A minibinder against a Clostridium SIS domain protein

The target was a SIS domain-containing protein from Clostridium, and the sequence used may be one domain of it.

Target sequence: MNSKEIIQGIKEKQGEIKSVIFVGCGASKADLYPAKYFLDGNAKALRVSHYTANEFNYATPEAVNDKSIVITASLGGTTPETVQANARAKELGAHVISLTRTVDSPLTKDADYVVYHRFAESYSAKLEKMGFALELAVEILQQFEGYDNYEDMQLAFSKIYDLADTAAKSAILDAKKFANEYKDSQ

The site was largely helical, with nonpolar side chains interspersed among charged ones. A 67-residue minibinder faced it, chiefly with its second and third helices.

Starting binder: EEEEEEEEELEEAEKALEEFEEIAAEADDEDDIEWAAAMFALHMAIRFSAETFDKIYEKAEKRVEEN

Backbone model:
């Protein structure tokens, strides 16, 4: 299922969503930030929050209920605190979407939907996690509130991987040129 | 007025590219550079029009080709 189909499925089951909660540990929490940032800047009614899995588990927001979407991420799908956060969110009746590269991992047990990404050694696989989370956020906004720049965002999605790859290559080349100049000066 | 808004948007986007380059120059390894580039590309998609995105993309391509 793509992001559009996932959010359509949630909307069909629950006609109203009031909150979106992003949950992860370390790098996986950080990878969810662009999606959170997008909703913070564009949502007019949705409440948006971003927690570590431990914060979510120990001090679960009272507003988490069947009108909540909880989005979790764990690269291998085995991070214990994030697996626990899925179970907690599902117990509270929230709609759980999880991002991982690993089929049938512990993270998938309590997820209503799973978005699989390839977090390999390549840059584009890392961007897939961030980009897929952003795609979910864009669809949530579009389907529950409307998003005036939806078409522009779809065009940008067609190019974000190329821009990120190009920018990274340029910066890596600059770093290598600097290192070589330093060696020669010694 | 519309031309002024487009020029201001492009200036903001060019500043974002410069900020990425500063972060990348101070990065400890290639993984940090790649992460910063991902954040930059997503920032461009979130904040700017498709036209401004394309202008910055062309700028980044030229820099790679020159190196």
């Amino acid at each position: 299922m793509n992001s559009k189909e996932i959010i359509q499925g949630i909307k069909e089951k629950q006609g109203e969503i009031k909150s979106v909660i992003f949950v992860g540990c370390g790098a996986s929490k950080a990878d969810l930030y662009p999606a959170k940032y997008f909703l913070d800047g564009n949502a007019k009614a949705l409440r948006v929050s971003h927690y570590t899995a431990n914060e979510f588990n120990y001090a679960t927001p009272e507003a988490v209920n069947d009108k909540s979407i909880v989005i979790t991420a764990s690269l291998g799908g085995t991070t214990p605190e994030t697996v626990q956060a899925n179970a907690r969110a599902k117990e509270l009746g929230a709609h759980v979407i999880s991002l991982t590269r690993t089929v049938d991992s512990p993270l998938t047990k309590d997820a209503d939907y799973v978005v699989y990404h390839r977090f390999a050694e390549s840059y584009s696989a890392k961007l897939e996690k961030m980009g897929f989370a952003l795609e979910l956020a864009v669809e949530i906004l579009q389907q529950f509130e409307g998003y005036d720049n939806y078409e522009d965002m779809q065009l940008a999605f067609s190019k974000i991987y190329d821009l990120a790859d190009t920018a990274a290559k340029s910066a890596i080349l600059d770093a290598k040129k600097f290192a070589n100049e330093y060696k020669d000066s010694q | 007025e519309e031309e002024e808004e487009e020029e201001e948007e492009l200036e903001e986007a060019e500043k974002a590219l410069e900020e990425f380059e500063e972060i990348a120059a101070e990065a400890d390894d290639e993984d940090d550079i790649e992460w910063a580039a991902a954040m930059f590309a997503l920032h461009m998609a979130i904040r700017f029009s498709a036209e401004t995105f394309d202008k910055i993309y062309e700028k980044a391509e030229k820099r790679v080709e020159e190196n």

All structures and effects described here came from computational prediction, and none was measured. Each trial made substitutions in the incumbent, the best design up to that point, and was compared with it. Substituted positions are always the binder's.

Trial 1 made A37I and R47K in helix 2. A37 had sat against target A164, A167 and A168, while R47 had hydrogen-bonded to target Y37. The modelled interface deteriorated sharply, and the starting design stayed. The variant could not be placed reliably on the target. Isoleucine may have been too bulky where the helices approached so closely, though the two substitutions were not separated.

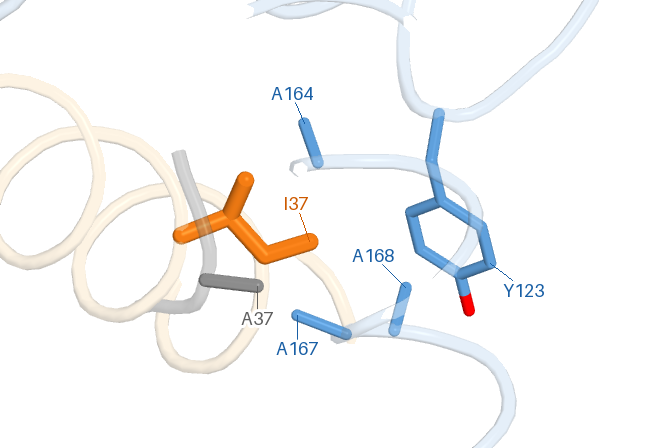
A37I with target Y123, A164, A167 and A168; close-ups show the old side chain in gray, the new one in orange and target residues in blue. In every panel, a dashed line is a polar contact in that particular model; the text counts only contacts that most of the models share.

Trial 2 combined L42I in helix 2 with A60V in helix 3. L42 had touched target P34, L127 and M130, and A60 had only grazed L163 and T166. The result was a large predicted gain, and this design became the incumbent. I42 traded L127 for I160, V60 settled against L163, T166 and A167, and binder D31 gained a salt bridge to target K126. The branched side chains probably filled the nonpolar surface better, although their shares of the gain were unknown.

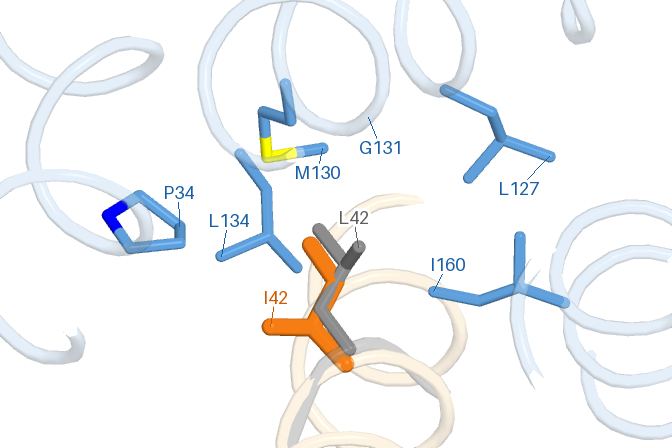
L42I with target P34, L127, M130, G131, L134 and I160.

Trial 3 introduced E30I in helix 2 and F53K in helix 3. E30 had rested on target I172, and F53 on A156, K159 and L163. The calculation strongly disfavored the pair. I30 kept its contact, but K53 merely brushed D152 and A156, and binder I46 and A50 each lost packing. Replacing a buried-looking hydrophobic ring with a charged side chain was the likelier cause.

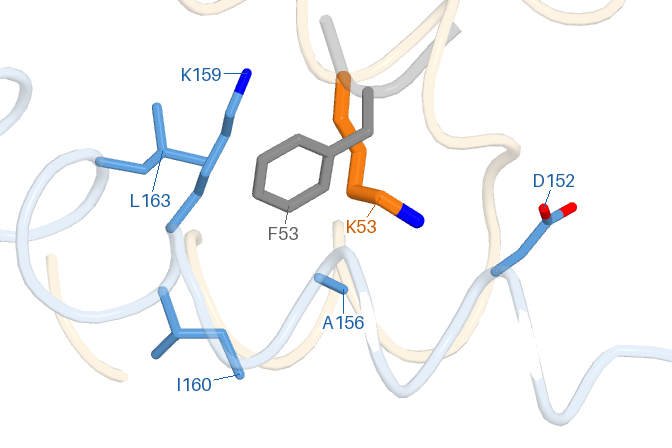
F53K with target D152, A156, K159, I160 and L163.

Trial 4 paired F53M with I33F in helix 2, where isoleucine had touched target A171 and I172. The variant was predicted to bind more weakly and was set aside. F33 additionally reached Y123 and A168, and M53 touched I160 but left L163. Binder E30, A50 and Y57 also lost contacts, so the new packing may have come at the expense of the surrounding fit.

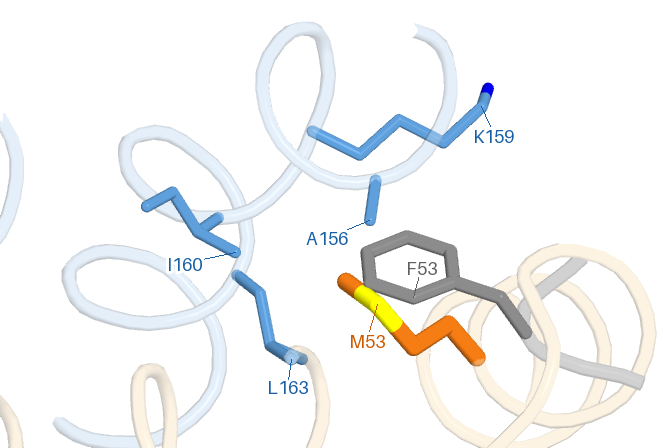
F53M with target A156, K159, I160 and L163.

In trial 5 the substitutions were D31E, F53D and V64H. D31 had formed the salt bridge to target K126, F53 had covered A156, K159 and L163, and V64, late in helix 3, had touched T166, K169 and S170. A large predicted loss followed, with no dependable binding arrangement. Aspartate at 53 was a plausible culprit, since it removed the ring and put a charge over a mostly nonpolar patch.

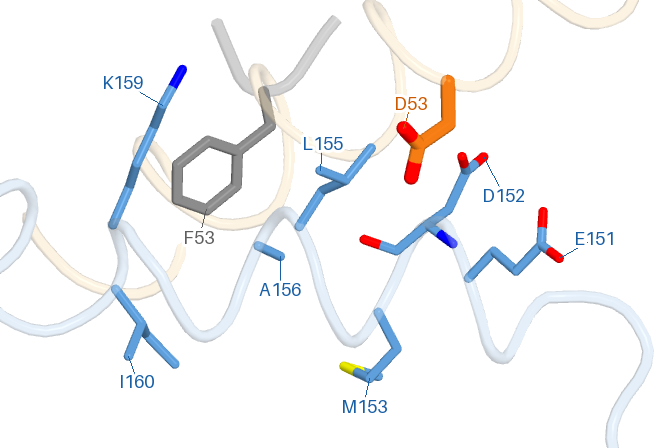
F53D, laid onto the incumbent's pose, with target E151, D152, M153, L155, A156, K159 and I160.

Trial 6 made F40L in helix 2 and Y57N in helix 3. F40 had lain against target L163 and A167, and Y57 against K159, D162 and L163. Together they were predicted to weaken binding greatly. L40 scarcely reached A167, and N57 retained only L163. Binder E30 gained a salt bridge to target K176, while D31 lost its own to K126. The smaller side chains probably left this stretch of target helix poorly covered.

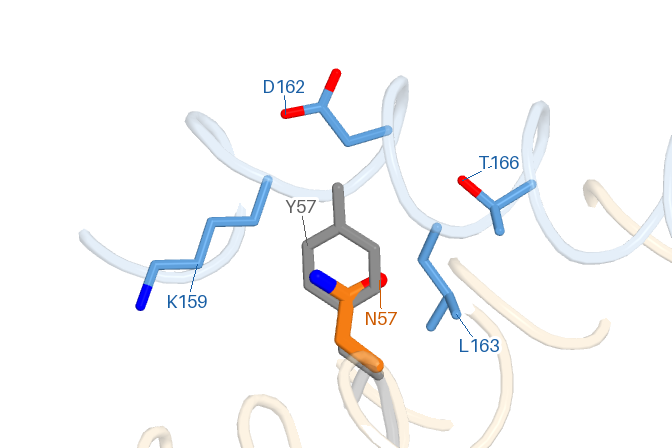
Y57N with target K159, D162, L163 and T166.

Trial 7 tried W35D and V64Y. W35 in helix 2 had leaned on target M130, and V64 on T166, K169 and S170. The modelled interface improved, and both substitutions were carried forward. D35 formed a salt bridge with K126, Y64 extended the valine's packing to L173, and binder N67 gained hydrogen bonding to target S170. Charge pairing at one end and a longer reach at the other could each have helped.

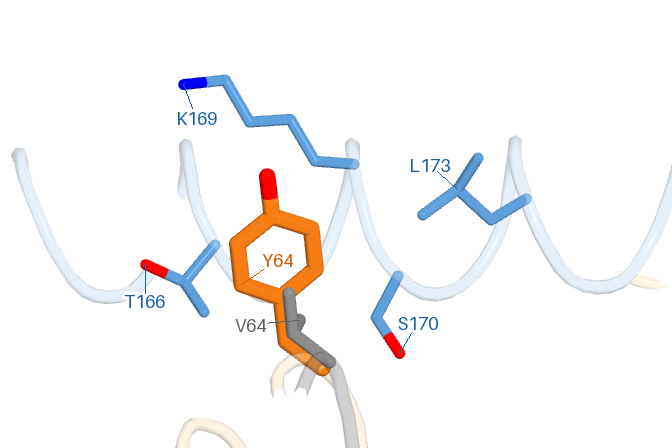
V64Y with target T166, K169, S170 and L173.

Trial 8 brought together D31E and R47K. In the incumbent, D31 was paired with target K126 and R47 had no persistent partner. Predicted binding was essentially unchanged, so the incumbent stayed. E31 lost the salt bridge, whereas K47 touched and hydrogen-bonded to target Y37. These effects may have cancelled, or both may have been minor. The tolerance of lysine here also pointed toward A37I as the trouble in trial 1.

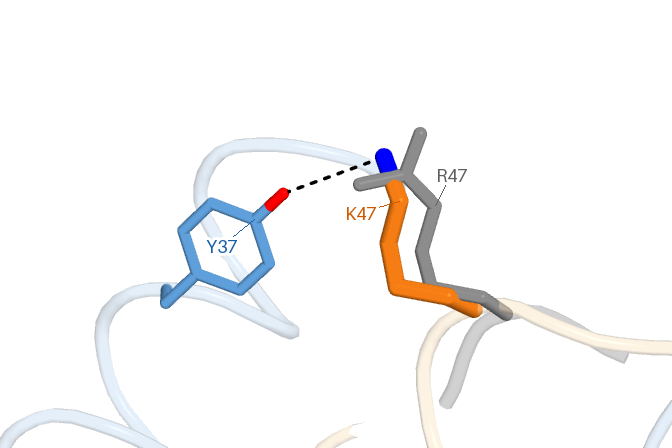
R47K with target Y37.

Trial 9 made A45E in helix 2 and R63H in helix 3. Both original residues had made only light contact, A45 with target M153, A156 and I160, and R63 with S170. The variant was heavily disfavored by the calculation and had no trustworthy placement. Glutamate may have forced a larger, charged group into a nonpolar recess, though a contribution from histidine could not be excluded.

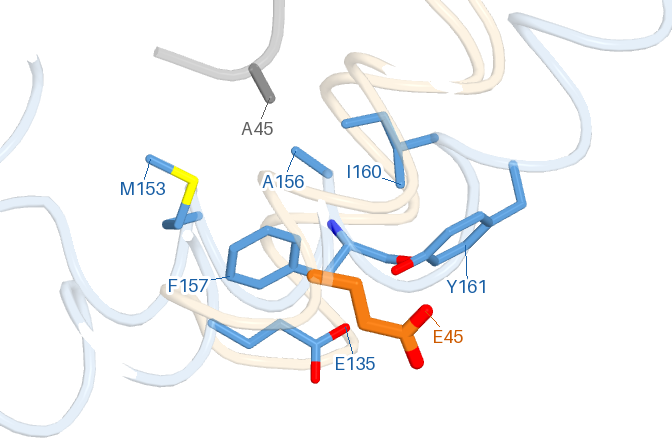
A45E, laid onto the incumbent's pose, with target E135, M153, A156, F157, I160 and Y161.

Trial 10 combined D35L, F53Y and V60M. D35 had been paired with target K126, F53 had touched A156, K159 and L163, and V60 had touched L163, T166 and A167. Binding was predicted to be much weaker, and the position of the binder became uncertain. Removing the acid, adding a hydroxyl to the ring and lengthening residue 60 were all possible causes.

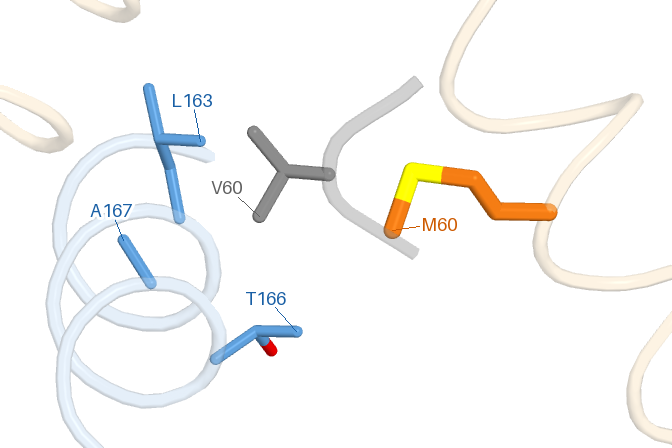
V60M, laid onto the incumbent's pose, with target L163, T166 and A167.

Trial 11 changed helix 3 with F53A, Y57L and Y64L. The original rings had lain in a row along the target, from A156 to L173. The modelled interface deteriorated, and the variant was dropped. A53 made no lasting contact, L57 kept D162 and L163 but lost K159, and L64 gave up T166 and L173. The combined loss of covered surface probably explained the result.

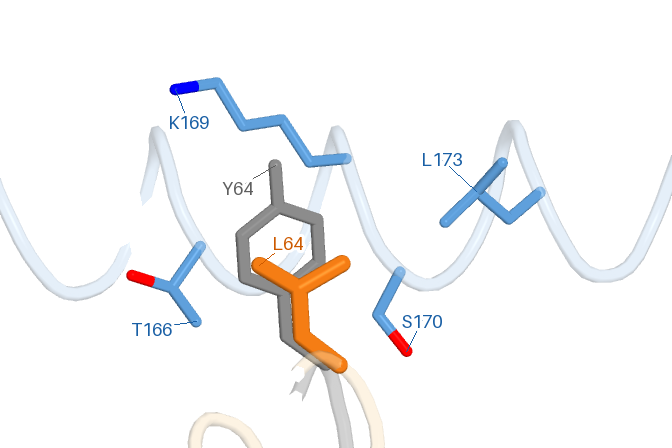
Y64L with target T166, K169, S170 and L173.

Trial 12 introduced A38Y and A41M in helix 2, and S49H in the following loop. A38 had touched target L127, A41 had touched L163 and A164, and S49 had just reached D152. The predicted loss was large, and no convincing complex emerged. As with A37I, bulkier replacements for closely packed alanines probably held helix 2 away from the target.

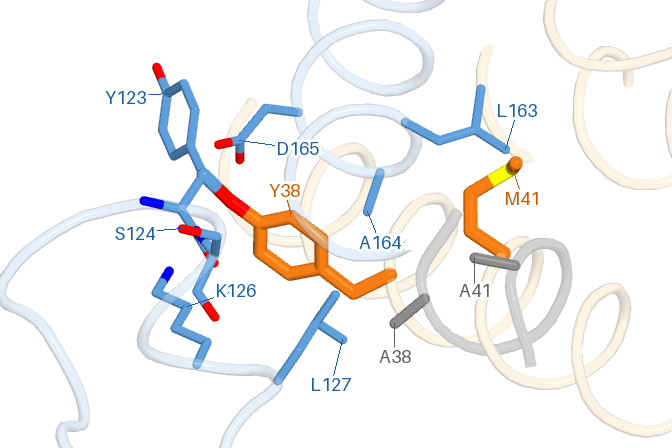
A38Y and A41M with target Y123, S124, K126, L127, L163, A164 and D165.

Trial 13 made F20Y, S49N and V60T. F20 in helix 1 had rested on target A167 and A171, S49 had been at the edge of D152, and V60 had contacted L163, T166 and A167. The calculation disfavored this set. Y20 hydrogen-bonded to the backbone of A167 but left A171, N49 remained marginal, and T60 lost A167. The added hydroxyl groups may have suited this alanine-rich surface less well than plain hydrocarbon did.

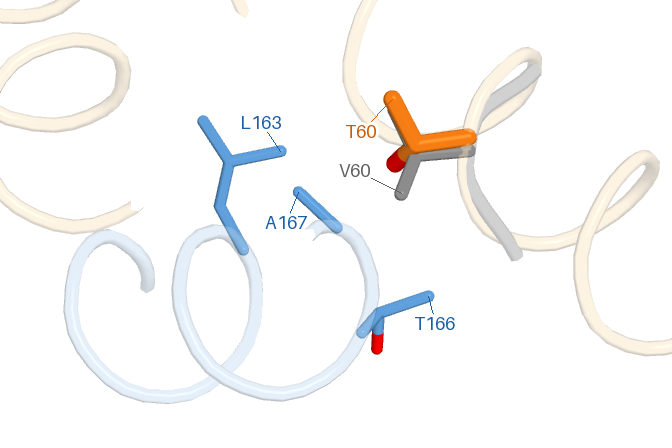
V60T with target L163, T166 and A167.

Trial 14 combined M39E and M44I in helix 2 with Y57L. M39 had touched target M130, M44 had touched L163, and Y57 had spanned K159, D162 and L163. The variant was predicted to bind more tightly and became the incumbent. E39 kept M130 and added a salt bridge to K126, while I44 and L57 retained their predecessors' partners. Binder F53 gained I160, and N67 lost its hydrogen bonding to S170. The new charge pair was an attractive but unisolated explanation. Y57L's presence here suggested that trial 11 had suffered mainly from its other substitutions.

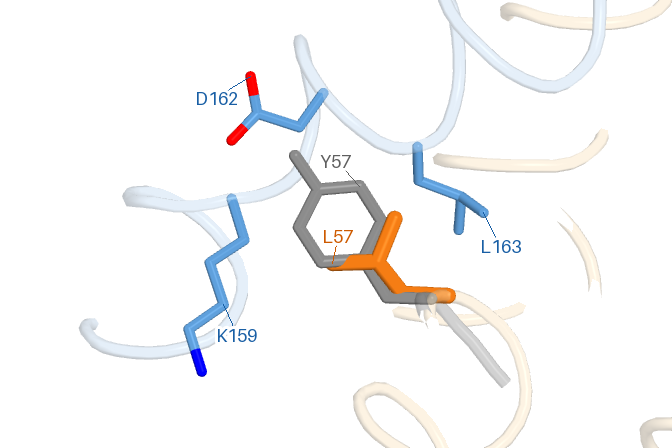
Y57L with target K159, D162 and L163.

Trial 15 tried I33F, L57I and R63H. I33 had contacted target A168 and I172, L57 had contacted K159, D162 and L163, and R63 had skimmed S170. The modelled interface deteriorated severely, leaving no reliable pose. I33F and R63H had each appeared in a disfavored variant before, but the contacts did not reveal which substitution was responsible.

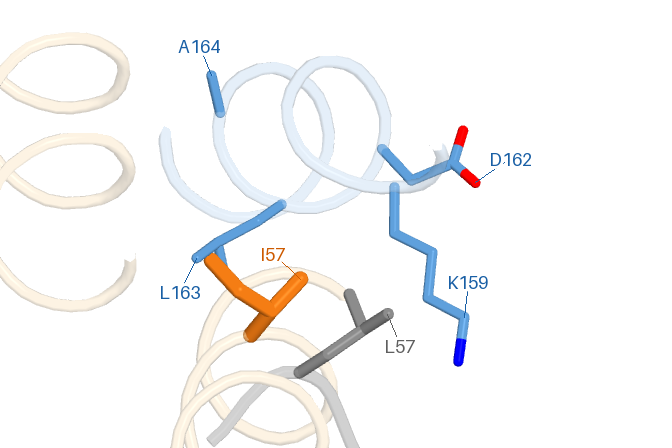
L57I, laid onto the incumbent's pose, with target K159, D162, L163 and A164.

Trial 16 made L57Y and V60M. L57 had lain across target K159, D162 and L163, and V60 across L163, T166 and A167. The pair was predicted to weaken binding and was not kept. Y57 had the same partners as leucine, but M60 lost T166 and binder I44 lost L163. The larger side chains may have disturbed the packing around L163.

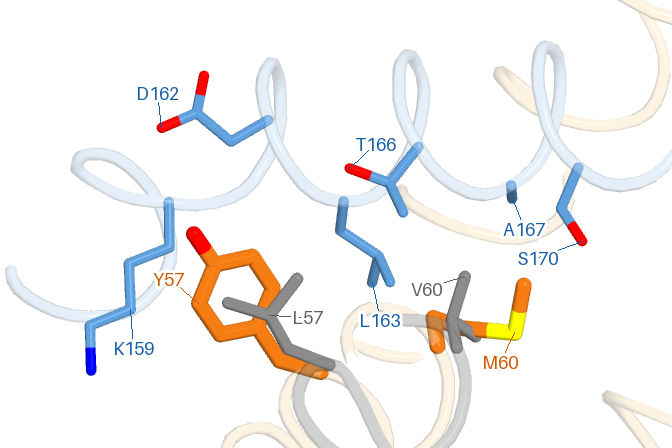
L57Y and V60M with target K159, D162, L163, T166, A167 and S170.

The best design overall was that of trial 14, carrying W35D, M39E, L42I, M44I, Y57L, A60V and V64Y. It was predicted to bind much more tightly than the starting design, with a confidently modelled interface.

Final binder: EEEEEEEEELEEAEKALEEFEEIAAEADDEDDIEDAAAEFAIHIAIRFSAETFDKILEKVEKRYEEN

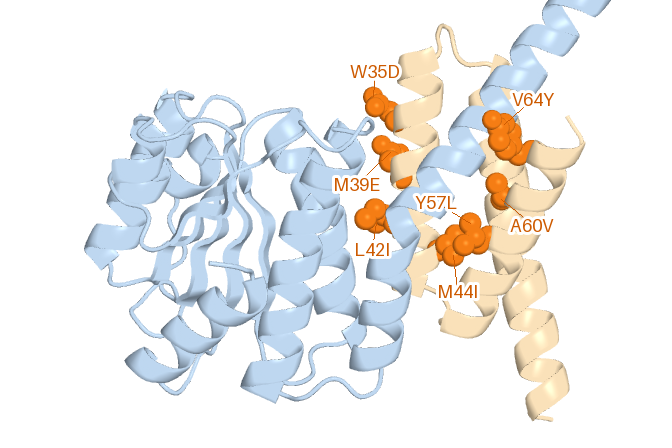
The whole final complex, with the target in pale blue, the binder in pale orange and side chains that differ from the start as orange spheres.

With the caution that substitutions were always tested in groups, the predictions favored close nonpolar coverage of the target from A156 to L173, especially around L163. On the binder this meant phenylalanine at 20, 40 and 53, aliphatic side chains such as I33, I44, L57 and V60, and a tyrosine at 64 long enough to reach target L173. Binder I42 and I46 covered the neighboring patch around target P34 and L134. At the rim, the favored designs placed acids at 35 and 39 beside target K126, and the final model also paired binder E30 with K176 and D54 with K159.

The calculation disfavored every variant that enlarged binder A37, A38, A41 or A45, so these positions appeared best kept small. The predictions also argued against replacing F53, putting charge into the nonpolar center, using phenylalanine at 33 or asparagine at 57, and exchanging V60 for a longer or more polar side chain.